# Fitting an antibody to ribosomal protein bS16

How can an antibody hold a surface where charged and greasy side chains lie side by side? Burying the greasy ones is favorable, but any charge stripped of water along the way needs a new partner. The target, the bacterial small ribosomal subunit protein bS16, poses this problem across its strands and an adjoining helix.

Target sequence: MLKIKLARIGKKAQPQYHVVVIEDRTKSGTDHVEEIGYYNPLSKDKELRIDMKSYNSWLAKGARPTDTVRSLALRLSKVTK

Starting antibody Fv: VH: QVQLVQSGAEVKKPGSSVKVSCKASGGSISGSKISWVRQAPGQGLEWMGWIRPHSGSTNYAQKFQGRVIITADESSNTAYMELNSLKSEDTAVYYCAKDETYYDKDDPGNLAVVRAIWGQGTMVTVSS VL: DIVLTQTPLSLPVSLGDQASISCRSSQSLDGSYGYTSLHWYLQKPGQSPKLLIYKISNRFSGVPDRFSGSGSGTDFTLKISRVEAEDLGVYFCSQYSLFGPHTFGAGTKLELK

Predicted complex (target, then binder):
């Protein structure tokens, strides 16, 4: 099953995240499909950027976002585009 | 493991266009970005642009903006780079390269995206 | 765009020497740029570039432990503790960005004296 989740990057004291599309289980050992965004909750502007074209395309293909990712994506969708 | 196989060498006249193909085997081109990088004889590596094959999103180096078109066709598992209005300075080997994602063993939630898979390169010669 | 400046451009060595290659970025890669990473590649004659070091200091699979990367901010270094014949070629530093453009340094040719 394809999911869209936050994957932690950076150092322990400074968590930053990629927004990633992953498959829960693969036989080949590679779990990640695509990196489509980033989120830095500690930055001055609380940087959030998602490639919404990719996000919506993966949703249409049946990928399931976590509640946190869905909330972040809704935040971006409410901004006058 | 994923391999990238590029189309064969081309000889072109100034003012013409070239379209180089990059076919993935052993895996999908969908996922992380595909970049195009060129190398003129005796020179360094020059990034031209990338594409996200699933969405079609692109980013082009400013030097090539307006002359380069990068596309991908998921059904044929192939990415393409087209360079227009060719000049002798465009004589180079053109590489496609695919990003892969790796974990830091000491922090399982920490990952890196790296350009680890490269095609064999395609020589494009522009001569009058 | 981030500019990467490598020094030296040519590094003549004898086998067994220690080698050190510098890469300087026009902007800091620290902190809130966790989505921007610095990597090192080796290109041997007639071959495609191959990844050596990712995220400043992590050796890629199969890379011998004589290769090490270090640095922060704008200054980064690749070291080879004891050069072997298979290490000869051109070394590139590279900057990766999730959304933005990517860049390469001009390269450093590691060659025999």
């Amino acid at each position: 099953m394809l999911k869209i989740k936050l994957a932690r990057i950076g150092k322990k004291a400074q968590p930053q995240y990629h927004v990633v599309v992953i498959e829960d289980r693969t036989k080949s050992g590679t779990d990640h499909v695509e990196e489509i965004g980033y989120y830095n909750p500690l930055s001055k502007d609380k940087e959030l950027r998602i490639d919404m074209k990719s996000y919506n395309s993966w949703l249409a293909k049946g990928a399931r976002p976590t509640d946190t990712v869905r909330s972040l994506a809704l935040r971006l969708s409410k901004v006058t585009k | 493991q994923v391999q990238l196989v590029q189309s064969g060498a081309e000889v072109k006249k100034p003012g013409s266009s070239v379209k180089v193909s990059c076919k993935a085997s052993g895996g999908s081109i969908s996922g992380s970005k595909i970049s195009w990088v060129r190398q003129a004889p005796g020179q360094g590596l020059e990034w031209m642009g990338w594409i996200r094959p699933h969405s079609g999103s692109t980013n082009y180096a400013q030097k090539f903006q307006g002359r380069v078109i990068i596309t991908a066709d998921e059904s044929s598992n192939t990415a393409y780079m087209e360079l227009n209005s060719l000049k002798s300075e465009d004589t180079a080997v053109y590489y496609c390269a695919k990003d892969e994602t790796y974990y830091d063993k000491d922090d399982p939630g920490n990952l890196a995206v790296v350009r680890a898979i490269w095609g064999q390169g395609t020589m494009v010669t522009v001569s009058s | 765009d981030i500019v990467l400046t490598q020094t030296p451009l040519s590094l003549p060595v004898s086998l067994g020497d220690q080698a050190s290659i510098s890469c300087r970025s026009s902007q800091s890669l620290d902190g809130s740029y966790g989505y921007t990473s610095l990597h090192w590649y080796l290109q041997k004659p007639g071959q495609s570039p191959k990844l050596l070091i990712y995220k400043i200091s992590n050796r890629f699979s199969g890379v011998p432990d004589r290769f090490s990367g270090s640095g922060s901010g704008t200054d980064f270094t690749l070291k080879i503790s004891r050069v072997e014949a298979e290490d000869l070629g051109v070394y590139f530093c590279s900057q990766y960005s999730l959304f933005g453009p990517h860049t390469f340094g001009a390269g450093t040719k590691l060659e025999l004296k």

Every structure and binding effect described here is computed, not measured. Numbering runs sequentially along each chain. Antibody residues carry VH or VL, and residues without a prefix belong to the target. Each step is compared with the baseline, the best design so far.

## Step 1

What do VH leucine 111 to phenylalanine, VL glycine 34 to asparagine and VL leucine 98 to phenylalanine do to binding? Together, they have essentially no predicted effect.

In CDR-H3, VH Phe111 trades the leucine's contact with His32 for Ile9 and His18. VL Phe98 keeps Glu35 and Gly37 and adds Tyr38, while VL position 34 still only grazes Ile9. Costs may offset the added packing: VH Asp99 now lies near the like-charged Glu35, and VH His54 loses its packing on Ser57.

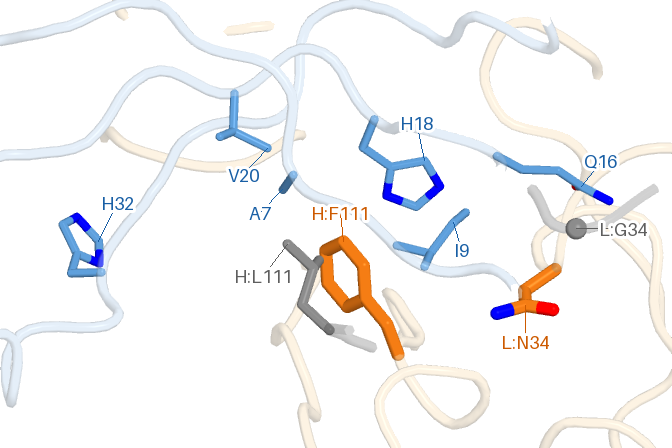
VH leucine 111 to phenylalanine and VL glycine 34 to asparagine near Ile9, His18 and His32, with old side chains gray, new ones orange and target residues blue. Dashes in these pictures mark polar contacts in a single prediction; the description keeps to bonds found in a majority of the models.

## Step 2

Imagine changing only VH asparagine 110 to serine. How would affinity compare? It is predicted to be roughly unchanged.

The asparagine only brushes Arg8 and the serine makes no lasting contact, so there seems little to lose.

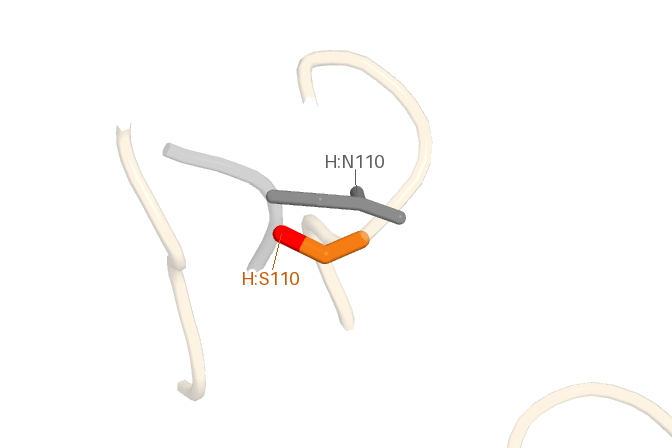
VH asparagine 110 to serine, with the old binder laid onto the new pose and no target residue close enough to draw.

## Step 3

Do VH serine 32 to arginine, VH serine 57 to threonine and VL leucine 98 to phenylalanine impair binding? Yes, predicted binding is weaker.

VH Ser32 lies at the fringe of Val33 and Glu34, whereas the arginine packs on His32 and hydrogen-bonds to its backbone. VH Thr57 preserves the bond to Asp51, and VL Phe98 adds Ile36 to its contacts. These apparent gains do not explain the decline.

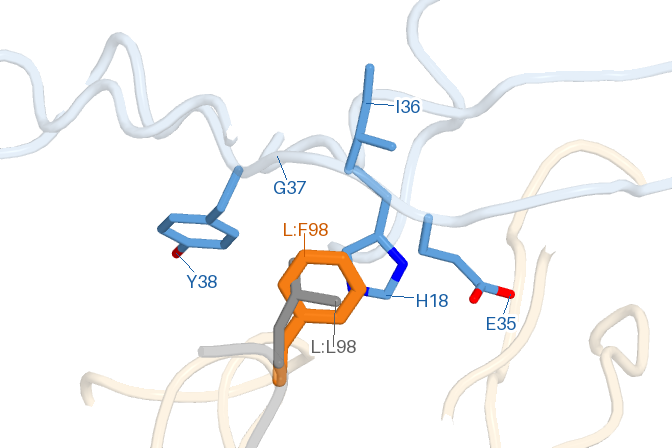
VL leucine 98 to phenylalanine beside Glu35, Ile36, Gly37 and Tyr38.

## Step 4

Suppose someone claims that VH histidine 54 to arginine, VH asparagine 110 to tryptophan and VL leucine 98 to histidine make a better binder. Do the predictions agree? No, they make it far worse.

The variant has no reliable placement on the target. In the baseline, VH His54 rests against Ser57, Trp58 and Lys61 on the helix, where arginine could meet repulsion from the lysine. The bulky tryptophan, or the loss of leucine's packing on Glu35 and Gly37, could also be responsible.

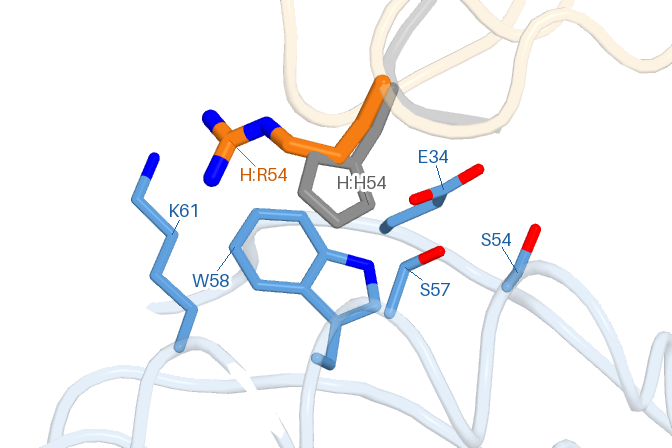
VH histidine 54 to arginine near Ser57, Trp58 and Lys61, with the variant laid onto the earlier design's pose.

## Step 5

Do VH leucine 111 to valine and VL tyrosine 35 to glycine weaken or strengthen binding? Neither; predicted binding holds steady.

Packing on His32 and Tyr38, respectively, gives way to glancing contacts. A new backbone hydrogen bond between VH Gly31 and Glu34 may compensate.

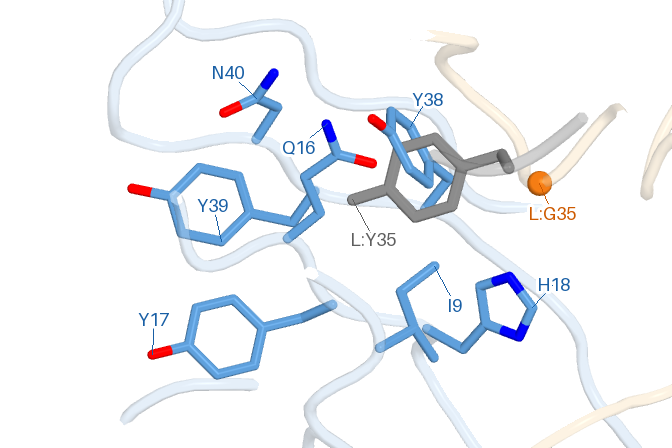
VL tyrosine 35 to glycine near Ile9, His18 and Tyr38.

## Step 6

What happens with VH serine 55 to tyrosine, VH tyrosine 103 to glutamine and VL phenylalanine 99 to glutamine? Predicted binding falls sharply.

No trustworthy complex emerges. In the baseline, VH Ser55 hydrogen-bonds to Lys53 and Ser54, VH Tyr103 engages His32, and VL Phe99 covers Ile36, Gly37 and Arg49 through Asp51. Crowding the helix and removing aromatic packing are both plausible causes.

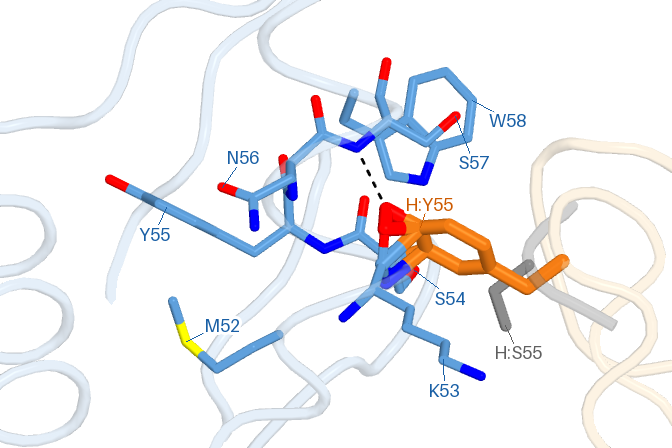
VH serine 55 to tyrosine beside Lys53, Ser54 and Ser57.

## Step 7

Picture a variant with VH glutamate 100 to arginine, VL tyrosine 35 to proline and VL serine 37 to tyrosine. How would its affinity compare? It is predicted to be higher, and this becomes the baseline.

The pose shifts. VH Arg100 forms a salt bridge with Asp31, where the glutamate had no partner. VL Pro35 packs on Ile9 and His18 in place of the tyrosine's contact with Tyr38, while VL position 37 still makes no persistent contact. VH Thr101 moves from His32 to Val33, and VH Tyr103 reaches Ala7. Better charge matching and nonpolar fit may both help, but no single substitution can take the credit.

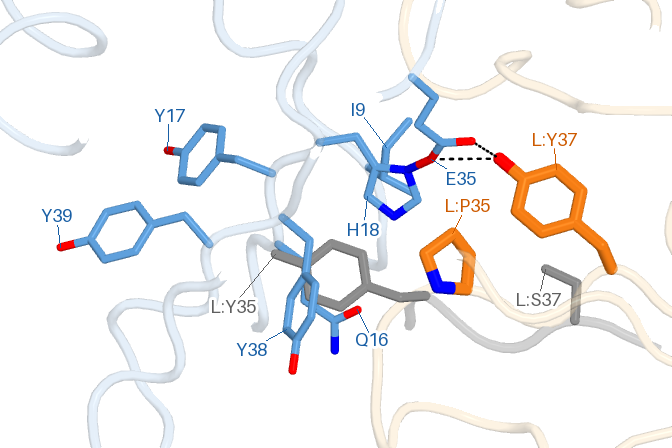
VL tyrosine 35 to proline and VL serine 37 to tyrosine near Ile9, His18, Glu35 and Tyr38.

## Step 8

Is binding harmed by VH serine 57 to threonine, VH threonine 101 to leucine and VH leucine 111 to valine? No, it is predicted to stay about the same.

The pose moves again. VH Thr57 loses the hydrogen bond to Asp51, and VH Leu101 exchanges Val33 for Val20 and His32. VH Val111 keeps Ile9, gives up His18 and makes a backbone bond with Arg8. Salt bridges to Asp31 and Lys61 vanish as one to Arg8 appears. The trades seem to cancel, and the baseline stays.

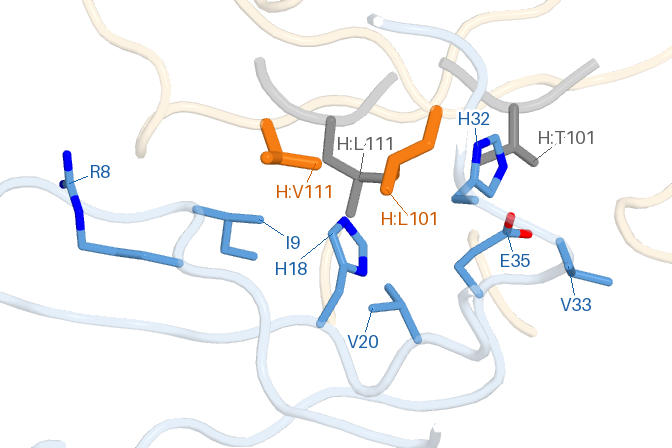
VH threonine 101 to leucine and VH leucine 111 to valine near Arg8, Ile9, Val20, His32 and Val33.

## Step 9

Agree or disagree: VH valine 113 to threonine makes a better binder? The prediction agrees, and the substitution is carried forward.

Valine merely packs against Glu35. Threonine has nearly the same shape but offers a hydroxyl that hydrogen-bonds to it. Satisfying this acidic residue on the strand likely outweighs the lost backbone bond between VH Gly109 and Arg8.

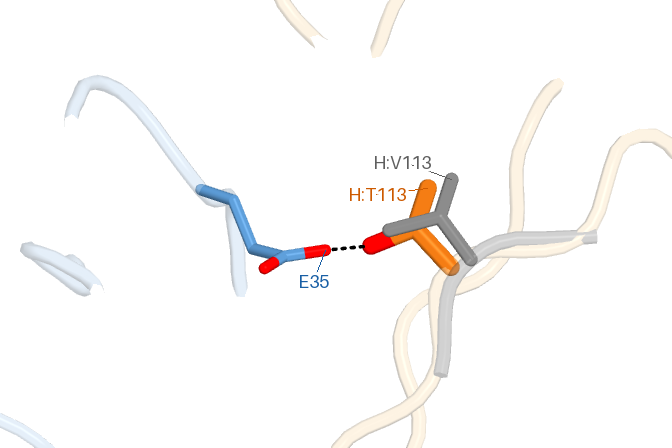
VH valine 113 to threonine beside Glu35.

## Step 10

Do VH lysine 33 to alanine and VH arginine 115 to methionine loosen or tighten binding? They tighten it in the model, and both join the baseline.

The lysine only skims Glu34, and neither the arginine nor either replacement holds a target contact. Elsewhere, VH Arg52 gains packing on Asp51 and VH Ser57 on Lys53. The benefit appears indirect, perhaps from removing two positive charges that lack firm target partners.

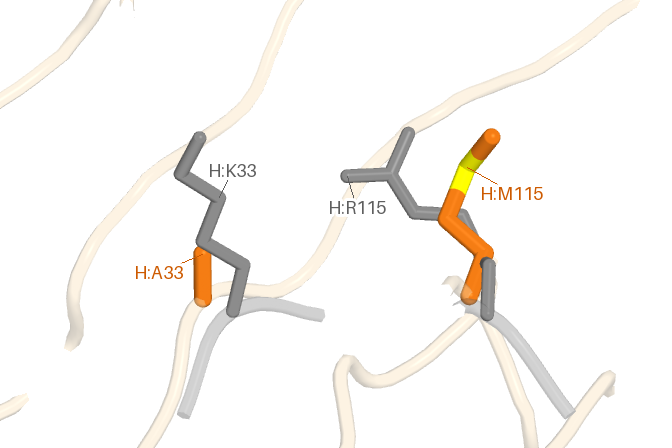
VH lysine 33 to alanine and VH arginine 115 to methionine, with no target residue close enough to draw.

## Step 11

What does VL tyrosine 33 to glycine do to binding? Next to nothing is predicted to change.

The ring packs on Glu47, in a target loop, while glycine scarcely reaches it or Tyr38. That packing appears dispensable.

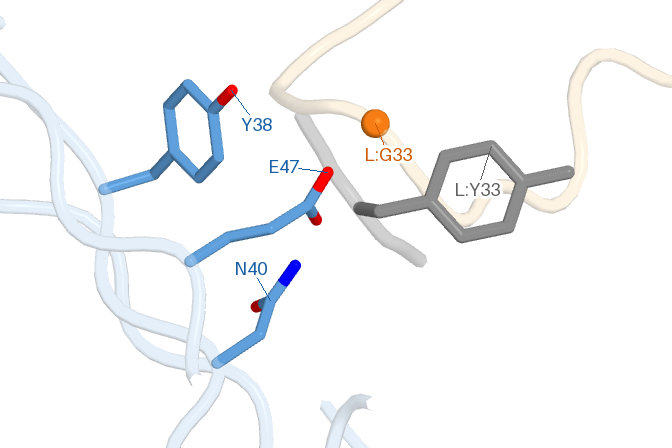
VL tyrosine 33 to glycine near Tyr38, Asn40 and Glu47.

## Step 12

Imagine combining VH serine 32 to arginine, VH arginine 52 to asparagine and VL leucine 98 to valine. Where would affinity stand? It is predicted to be far below the baseline's.

No dependable pose is found. VH Arg52 normally forms salt bridges with both Glu34 and Asp51, which a short, neutral asparagine cannot do. That loss is a likely cause, though VH Ser32's backbone bond with Glu34 and VL Leu98's packing are also at stake. Arginine at VH 32 featured in step 3's decline too.

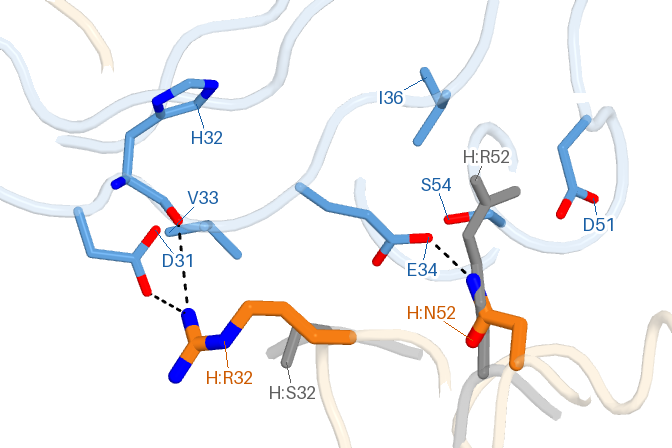
VH arginine 52 to asparagine and VH serine 32 to arginine near Val33, Glu34 and Asp51.

## Step 13

Do VH serine 55 to tyrosine, VH threonine 101 to leucine and VH threonine 113 to glutamine impair binding? Yes, severely, according to the prediction.

The variant finds no convincing position. The original residues touch Lys53 and Ser54, Val33, and Glu35, respectively. Leucine at VH 101 was tolerated within step 8's combination, whereas tyrosine at VH 55 also appeared in step 6's collapse. Crowding at the helix is therefore a suspect, but the longer glutamine may also spoil the bond to Glu35.

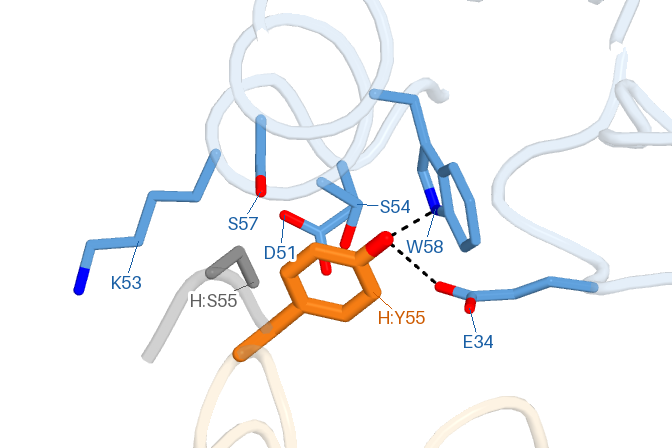
VH serine 55 to tyrosine near Asp51, Lys53, Ser54 and Ser57.

## Step 14

Consider the claim that VH threonine 101 to asparagine improves the binder. Does it hold? No, predicted binding is much worse.

Asparagine still touches Val33 and adds Glu34, but packing is lost between VH Arg52 and Asp51, VH His54 and Ser54, and VH Leu111 and Ile9. VL Pro35 gains contact with Ile9. Threonine and leucine both offer nonpolar surface that asparagine lacks, which may help seat CDR-H3, though the contacts only partly explain so large a drop.

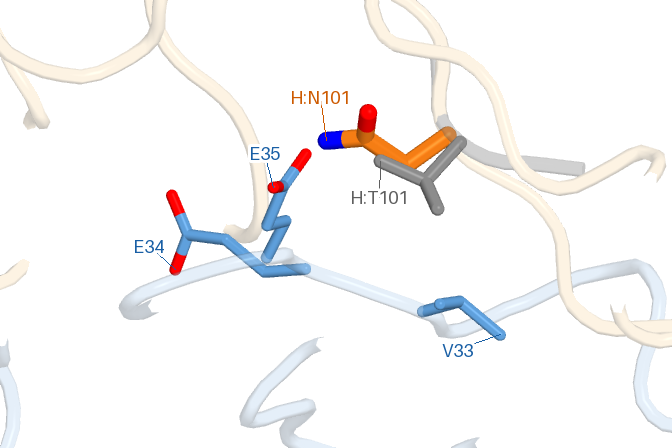
VH threonine 101 to asparagine beside Val33, Glu34 and Glu35.

## Step 15

Does VH serine 32 to threonine weaken or strengthen binding? Neither; the computed result is level, so serine stays.

The backbone hydrogen bond with Glu34 fades to light contact, while VH Thr101 gains packing on Glu34, possibly making up the difference.

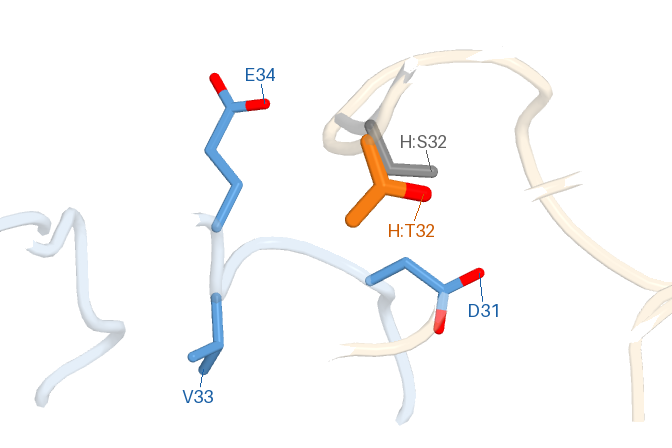
VH serine 32 to threonine near Asp31, Val33 and Glu34.

## What bS16 wants from a binder

The best design combines steps 7, 9 and 10. It has a confidently modelled interface and is predicted to bind far better than the starting antibody.

Final sequence: VH: QVQLVQSGAEVKKPGSSVKVSCKASGGSISGSAISWVRQAPGQGLEWMGWIRPHSGSTNYAQKFQGRVIITADESSNTAYMELNSLKSEDTAVYYCAKDRTYYDKDDPGNLATVMAIWGQGTMVTVSS VL: DIVLTQTPLSLPVSLGDQASISCRSSQSLDGSYGPTYLHWYLQKPGQSPKLLIYKISNRFSGVPDRFSGSGSGTDFTLKISRVEAEDLGVYFCSQYSLFGPHTFGAGTKLELK

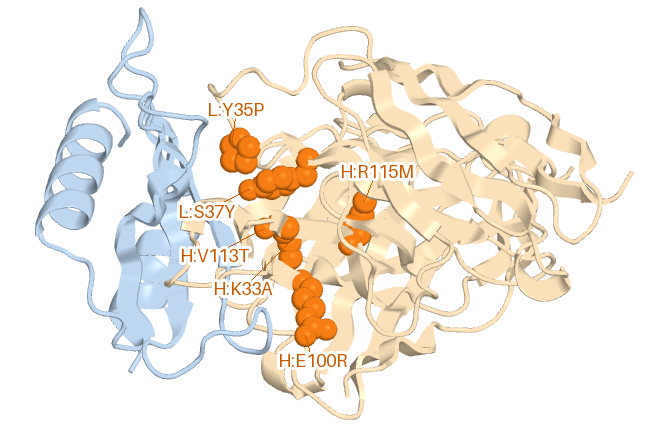
The whole final complex, with the target pale blue, the binder pale orange and side chains that differ from the start as orange spheres.

The predictions favor well-placed partners for the target's acids: arginine at VH 52 between Glu34 and Asp51, serine at VH 57 beside Asp51, and threonine at VH 113 against Glu35. VL Tyr37 also hydrogen-bonds to Glu35 and His18 in the final model, while the VH Arg100 salt bridge is no longer among the main contacts.

Around these, the favored design places nonpolar surface: VH Thr101 on Val33, VH Tyr103 on Ala7 and Ile22, VH Leu111 on Ile9 and Val20, VL Pro35 on His18 and Tyr38, and VL Leu98 and VL Phe99 around Gly37. VH His54 and the small VH Ser55 hold the helix. Neutral residues at VH 33 and VH 115 are favored as a pair, while VH 110 and VL 33 tolerate smaller side chains.

The clearest substitution to avoid is asparagine at VH 101. The predictions also disfavor arginine at VH 32 or VH 54, tyrosine at VH 55, and the loss of VH Arg52, VH Tyr103 or VL Phe99, although these warnings all come from combined substitutions.